The target is a DUF2513 domain-containing protein from Burkholderiaceae.

Target sequence: MKFEWDVARGILQAIEDSPQSRRDFDFSSLVIDAEVLHYHLELMSQRGLIETLRHSGLNMPYPQHSVISMRLDGHELLEVMRNDTMWGNIKATVKEKGLGLTLDAIKAAGAWLIHRAFTMHGGS

Starting nanobody, numbered sequentially along the chain: QVQLQESGGGLVQAGGSLRLSCVASGRTIENDVMVWFRQAPGKERKFVAAILFSITRYAESVKGRFTISRDNAKNTVHLQMNSLKPEDTAVYYCHSRNITTEEAYWGKGTQVTVSS

Structure prediction before any mutation:
Amino acid sequence: MKFEWDVARGILQAIEDSPQSRRDFDFSSLVIDAEVLHYHLELMSQRGLIETLRHSGLNMPYPQHSVISMRLDGHELLEVMRNDTMWGNIKATVKEKGLGLTLDAIKAAGAWLIHRAFTMHGGS
Amino acid sequence: QVQLQESGGGLVQAGGSLRLSCVASGRTIENDVMVWFRQAPGKERKFVAAILFSITRYAESVKGRFTISRDNAKNTVHLQMNSLKPEDTAVYYCHSRNITTEEAYWGKGTQVTVSS
Repeated sequence: MKFEWDVARGILQAIEDSPQSRRDFDFSSLVIDAEVLHYHLELMSQRGLIETLRHSGLNMPYPQHSVISMRLDGHELLEVMRNDTMWGNIKATVKEKGLGLTLDAIKAAGAWLIHRAFTMHGGS
Repeated sequence: QVQLQESGGGLVQAGGSLRLSCVASGRTIENDVMVWFRQAPGKERKFVAAILFSITRYAESVKGRFTISRDNAKNTVHLQMNSLKPEDTAVYYCHSRNITTEEAYWGKGTQVTVSS
């Protein structure tokens, strides 16, 4: 099972777009297998991006997660990932530099692209 | 043809307010960094404020007094200028740069004059 940042981004967006009164987040728009979804929720919870309740038992083929909320680190990450053009630029930047698409690389590339955008306006 | 057109400049007394607008035509600005610069007579053009998506940056001299905002549906960026000082007197320029292609454009400028 491979962790995909495109899936994680979609999960964060779905949580952010949900009404405040909703507790059952809808991830059906991601069009992914339930095992893939819960694999990502597990790892995203371990990385502190989201808070979940983990359910496991003898009759469950894999742990399942109920999403409680997005944590502050998840909100901060989504600031650079939310926009499709910026996310595309982040992925391209990480690839161009020969880096793996890791959380640290995404945050660094996002920060670099934002800094470049605010500093690369011409004086001449 | 791409154009940036500033408006909303004028003469105002110190302590007053003005709202500048910059309307873009010929391209959408949704994925541009939009910047306000100002240039006083005989001085270098200086950064005032910038916006990319919902992210804003301000020159220290204008923090708390000026607010940059954008309306993507109208292809427009605004600069709300409050508590104006004579030191704010300048021509204000709108600038756009696409974050992917780096295509950049300047507006013609609008005069802001703050009298004491």

All structures and binding outcomes described here come from computational prediction, and none has been measured.

The first step changes the binder's arginine 97 to glycine and asparagine 98 to histidine, both in CDR3, and the modelled interface improves. Arg97 lay against target Ala117 and Met120 and hydrogen-bonded to the Ala117 backbone, whereas glycine only grazes target His121. Binder residues 98 and 101 now bond to His121 through their backbones, as does His95, although links to target Asn89 and Arg116 disappear. Removing the long arginine may let the loop settle around His121. Both substitutions enter the baseline, the best design so far.

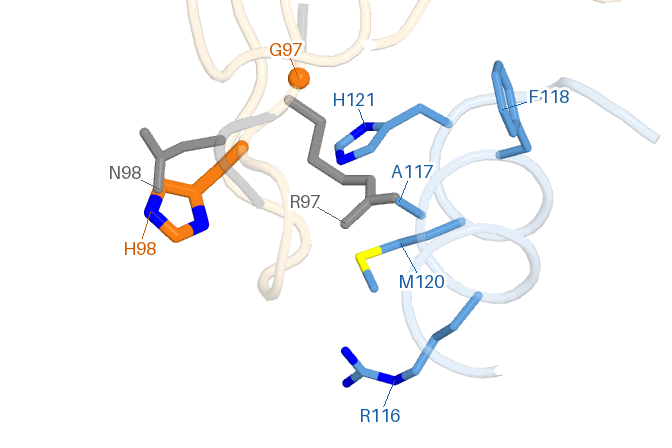
Arginine 97 to glycine and asparagine 98 to histidine beside target Ala117, Met120 and His121, with old side chains gray, new ones orange and target residues blue. These views use one predicted model apiece and draw its polar contacts as dashes; the text counts only contacts that most of the models share.

Changing leucine 52 to tyrosine in CDR2 and glutamate 103 to aspartate in CDR3 is predicted to diminish binding. Leu52 rested on target Phe118, and the larger ring also reaches Met86, Leu113, Ile114 and Ala117. Position 103 stays peripheral. Meanwhile, binder Asn31 trades its hydrogen bonds to target Asn83 and Thr85 for one to Asn89, so the extra packing may come at the expense of neighbouring polar contacts.

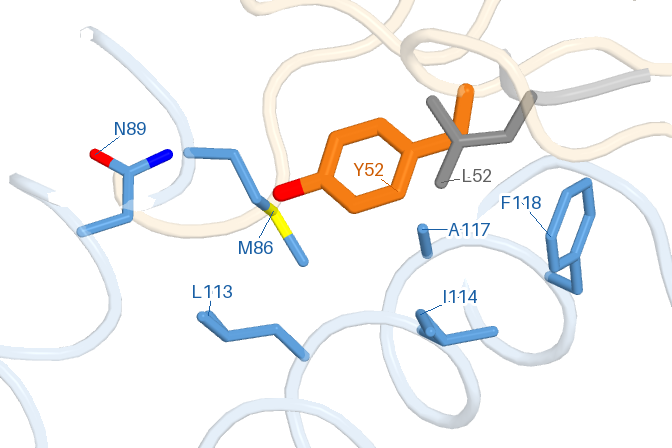
Leucine 52 to tyrosine among target Met86, Leu113, Ile114, Ala117 and Phe118.

With asparagine 31 to leucine, arginine 57 to tryptophan and alanine 104 to histidine, one in each CDR, the design scores far below the baseline. No reliable binding arrangement emerges, so only the old contacts offer clues. Leucine cannot make the hydrogen bonds from CDR1's Asn31 to target Asn83 and Thr85, and tryptophan may fit poorly where Arg57 met target Phe118. Ala104 had little contact.

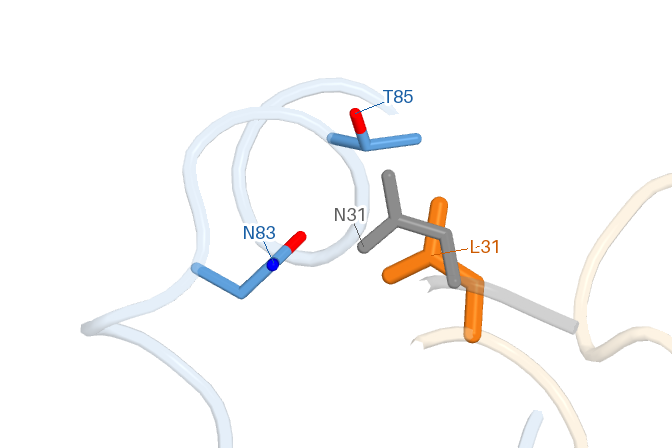
Asparagine 31 to leucine, with target Asn83 and Thr85.

Predicted binding is much weaker after valine 35 to glutamine in CDR1, arginine 57 to tyrosine and histidine 98 to threonine. Tyr57 still meets target Phe118, and Thr98 retains the backbone bond to target His121. Gln35 replaces valine's packing on His121 with a hydrogen bond to its backbone, while binder His95 and Phe47 lose their holds on target His121 and Gly122. A longer, polar side chain may disturb this cluster.

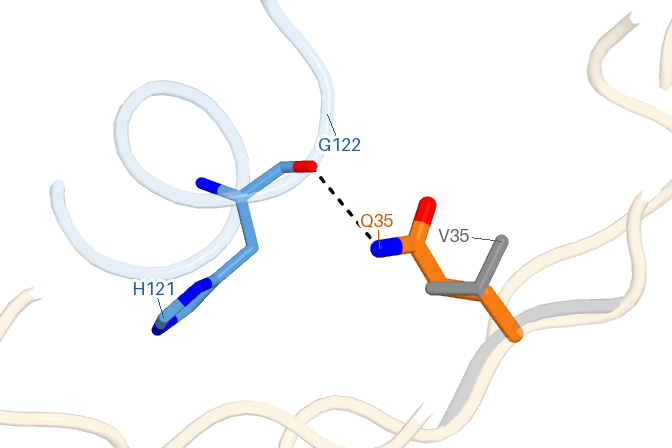
Valine 35 to glutamine near target His121 and Gly122, with the old binder superimposed on the new pose.

Three CDR2 substitutions, phenylalanine 53 to leucine, serine 54 to lysine and isoleucine 55 to valine, leave predicted binding essentially unchanged. Leu53 keeps target Asn83 but gives up Met86, and Val55 preserves the packing on target Ile114 and Phe118. Lys54 forms a salt bridge with target Glu79, which serine scarcely reached. Gains and losses may cancel, and the baseline is retained.

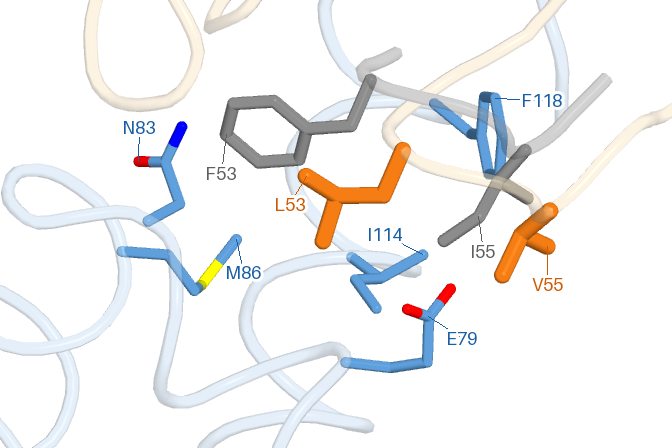
Phenylalanine 53 to leucine and isoleucine 55 to valine, with target Asn83, Met86, Ile114 and Phe118.

The next step combines threonine 28 to serine and valine 33 to serine in CDR1 with glycine 97 to lysine, and it scores above the baseline. Ser33 packs on target Ala117 and Phe118 as valine did, but adds a hydrogen bond to the Ala117 backbone. Lys97 bonds to the backbones of target Arg116 and Thr119. Carbonyls at the end of a helix often lack partners, which plausibly suits these hydroxyl and ammonium groups. The binder shifts, bringing its Val35 onto target Phe118 and its Phe37 onto Met120. Position 28 makes no lasting contact. All three substitutions are carried forward.

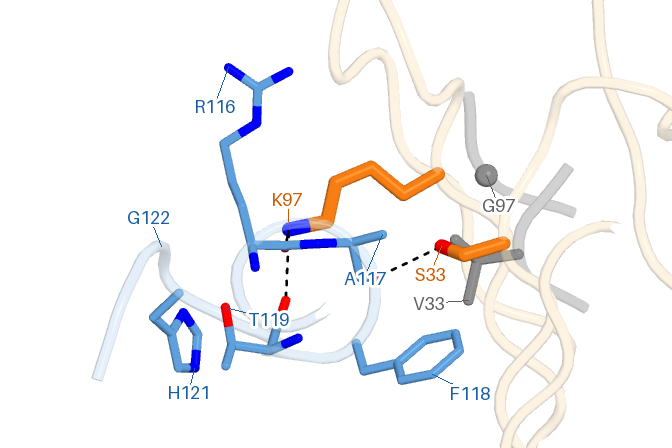
Valine 33 to serine and glycine 97 to lysine beside target Arg116, Ala117, Phe118 and Thr119.

Shortening three side chains, asparagine 31 to serine, isoleucine 55 to valine and CDR3's glutamate 102 to aspartate, makes the modelled interface deteriorate sharply. Ser31 still bonds to target Thr85. Val55 no longer reaches target Glu79, and Asp102 keeps the salt bridge to target Arg116 without the accompanying packing. Binder Val35 and Ile99 also lose contacts. Small losses may accumulate, but they do not fully explain the drop, and Val55 appeared earlier in a neutral combination.

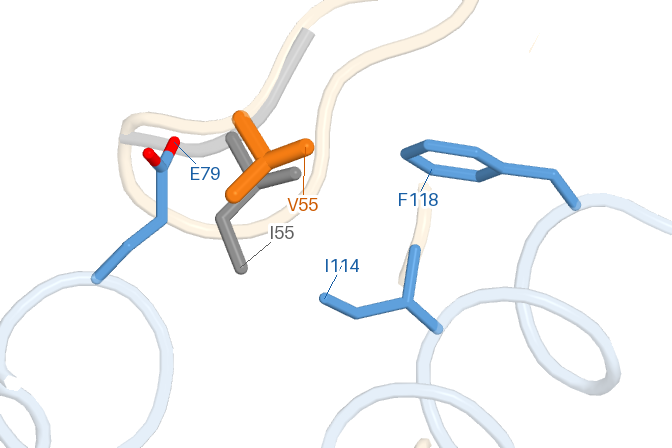
Isoleucine 55 to valine near target Glu79, Ile114 and Phe118.

Alanine 50 to tryptophan in CDR2, paired with glutamate 102 to tyrosine, is predicted to diminish binding greatly. Alanine touched only target Phe118, while tryptophan spreads across Ile114, Ala117, Phe118 and His121. The binder moves, breaking the bonds from its Ser33 to target Ala117 and from its Asn31 to target Thr85. Uncharged Tyr102 also forfeits the salt bridge with target Arg116. Either the bulk or the lost charge could be responsible.

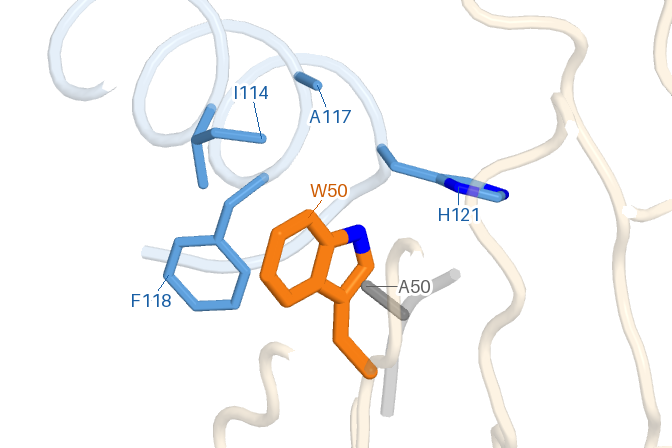
Alanine 50 to tryptophan, with target Ile114, Ala117, Phe118 and His121.

Glutamate 30 to serine and aspartate 32 to asparagine in CDR1, together with alanine 50 to glycine, are predicted to boost binding. Positions 30 and 32 have no persistent target contact before or after. Gly50 largely withdraws from target Phe118, and binder Ile55 leaves it too, but framework Phe47 now packs there. Binder Arg45 gains target Met120, and Leu52 gains target Met86. Removing the methyl group may permit a closer fit, although the loss of two negative charges could also contribute. This design becomes the baseline.

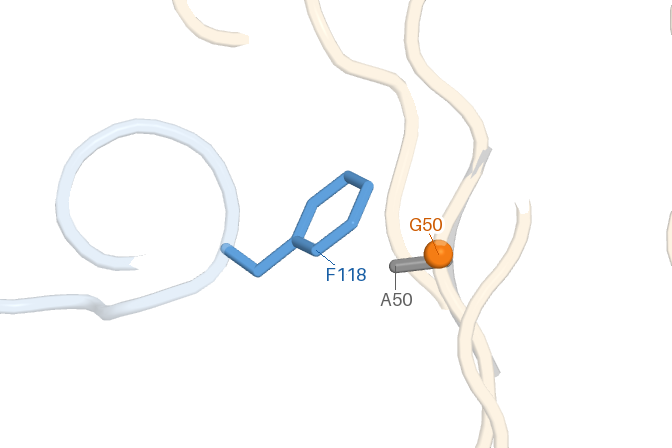
Alanine 50 to glycine beside target Phe118.

The modelled interface deteriorates markedly with phenylalanine 53 to leucine and CDR3's threonine 100 to glutamine. The aromatic ring covered target Asn83, Thr85 and Met86, but leucine reaches only Asn83. Gln100 packs near target Asn89 without threonine's hydrogen bond, and binder Asn31 detaches from target Thr85. Since Leu53 was tolerated in an earlier combination, its cost may depend on context, or the glutamine may matter more.

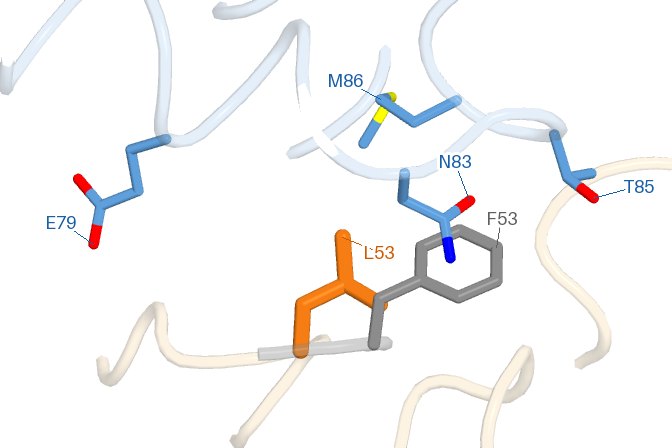
Phenylalanine 53 to leucine near target Asn83, Thr85 and Met86.

A variant carrying isoleucine 51 to methionine in CDR2, phenylalanine 53 to serine and threonine 100 to arginine scores well below the baseline. Position 51 remains marginal. Ser53 hydrogen-bonds to target Asn83 but abandons Thr85 and Met86. Arg100 keeps the bond to target Asn89 and adds packing on Ala92 and a salt bridge with Glu96. These additions apparently cannot offset the missing ring and the broken links from binder Asn31 to target Thr85 and binder Arg57 to target Glu79.

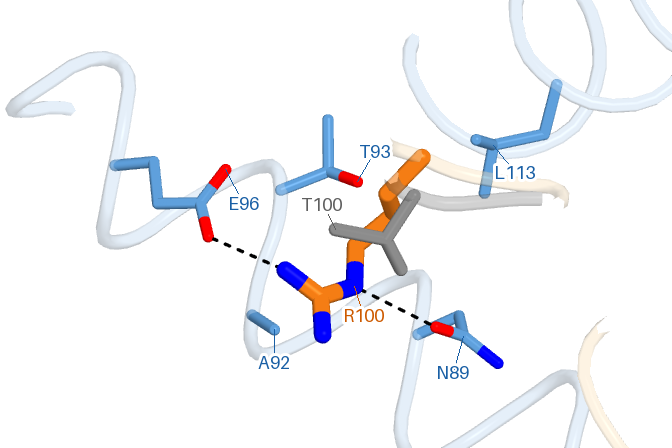
Threonine 100 to arginine near target Asn89, Ala92 and Glu96, with the old binder superimposed on the new pose.

Serine 33 to valine, lysine 97 to arginine and glutamate 102 to aspartate give far weaker predicted binding. Valine keeps the packing but cannot bond to the backbone of target Ala117. Arg97 bonds to that backbone and those of Arg116 and Met120, yet brings its positive charge close to target Arg116. Asp102 retains only its salt bridge. The binder shifts, and its Phe37 and Arg45 leave target Met120, suggesting that the earlier seating depends on the residues replaced.

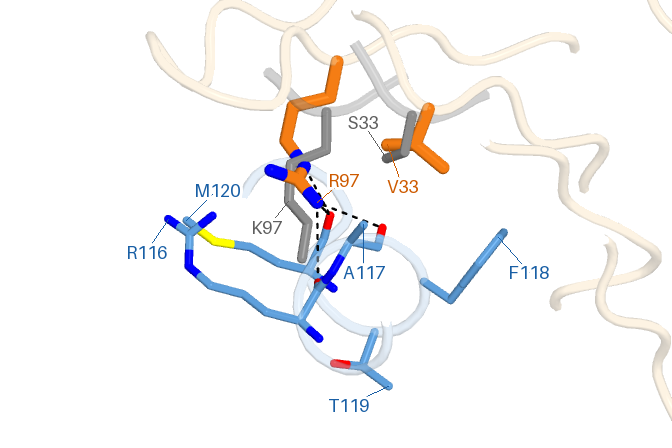
Lysine 97 to arginine and serine 33 to valine, with target Arg116, Ala117, Phe118 and Met120.

When serine 33 to phenylalanine accompanies phenylalanine 53 to valine and serine 54 to asparagine, the design scores far below the baseline. The prediction yields no dependable pose. A ring at 33 removes the hydroxyl that bonded to target Ala117 and may crowd Phe118. Valine offers less surface for target Asn83, Thr85 and Met86, and the bond from Ser54 to target Arg82 may also suffer.

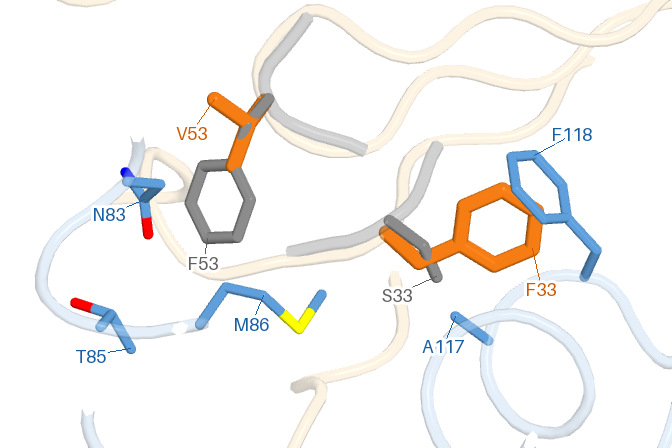
Serine 33 to phenylalanine and phenylalanine 53 to valine, with target Asn83, Thr85, Met86, Ala117 and Phe118.

Combining glycine 50 to alanine with lysine 97 to arginine and glutamate 102 to aspartate is predicted to diminish binding. Arg97 reproduces lysine's bonds to the backbones of target Arg116 and Thr119, and Asp102 preserves glutamate's contacts. Ala50 returns to target Phe118, while binder Phe47 leaves it and binder Leu52 loses target Met86. This reverses contacts gained when glycine arrived, supporting a preference for empty space at 50. The decline is milder than when Arg97 and Asp102 accompanied Val33, which hints at the value of Ser33.

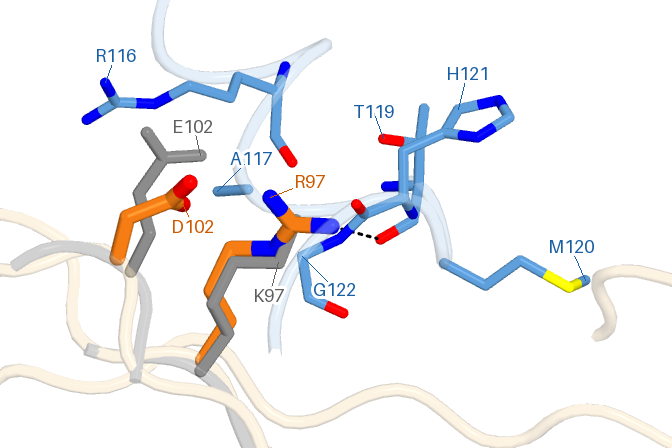
Lysine 97 to arginine and glutamate 102 to aspartate near target Arg116, Ala117 and Thr119.

Predicted binding is considerably weaker with isoleucine 51 to arginine, isoleucine 55 to glutamate and arginine 57 to methionine, all in CDR2. Position 51 again hardly engages the target. Glu55 still touches target Ile114 but places a negative charge beside Glu79. Met57 maintains packing on target Phe118 while surrendering the salt bridge to that same glutamate. Exchanging attraction for repulsion at Glu79 is a likely cause.

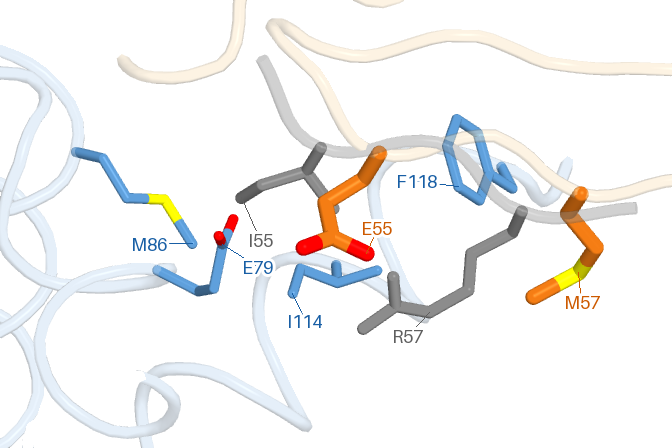
Isoleucine 55 to glutamate and arginine 57 to methionine, with target Glu79, Ile114 and Phe118.

Glycine 50 to lysine with threonine 100 to isoleucine makes the modelled interface deteriorate severely. The complex cannot be placed with confidence. Lysine would put a long, charged chain in the apparently tight space by target Phe118, and isoleucine lacks the hydroxyl that bonded to target Asn89. Their effects cannot be separated.

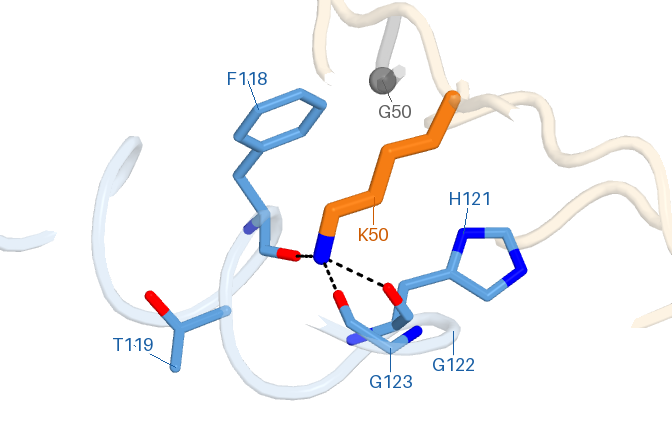
Glycine 50 to lysine beside target Phe118, Thr119 and His121.

The best design overall is the baseline established in the ninth step, which scores far above the start and has a confidently predicted interface. It carries Ser28, Ser30, Asn32, Ser33, Gly50, Lys97 and His98.

Final sequence: QVQLQESGGGLVQAGGSLRLSCVASGRSISNNSMVWFRQAPGKERKFVAGILFSITRYAESVKGRFTISRDNAKNTVHLQMNSLKPEDTAVYYCHSKHITTEEAYWGKGTQVTVSS

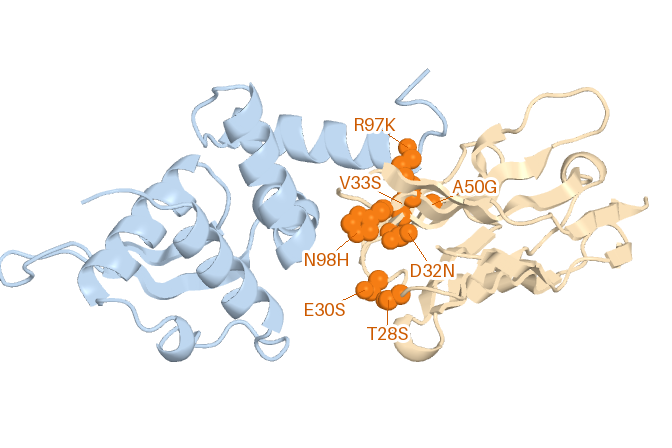
The final complex, with the target pale blue, the binder pale orange and side chains that differ from the start as orange spheres.

Although no substitution was tested alone, the predictions favor a binder that surrounds target Phe118 with Val35, Phe47 and Leu52, leaving glycine at 50, and covers target Met120 with framework Phe37, Arg45 and Trp106. The nearby target backbone suits hydrogen-bond donors, namely a small serine at 33 and lysine at 97. Along the target's Asn83 to Asn89 stretch, the preferred set is an aromatic ring at 53, asparagine at 31 and threonine at 100. Charges should be complementary, with binder Arg57 facing target Glu79 and binder Glu102 facing target Arg116, while hydrophobic Ile55 rests on target Ile114. The predictions argue against bulk at binder positions 33 and 50, an acid beside target Glu79, and larger side chains that add contacts while displacing established hydrogen bonds.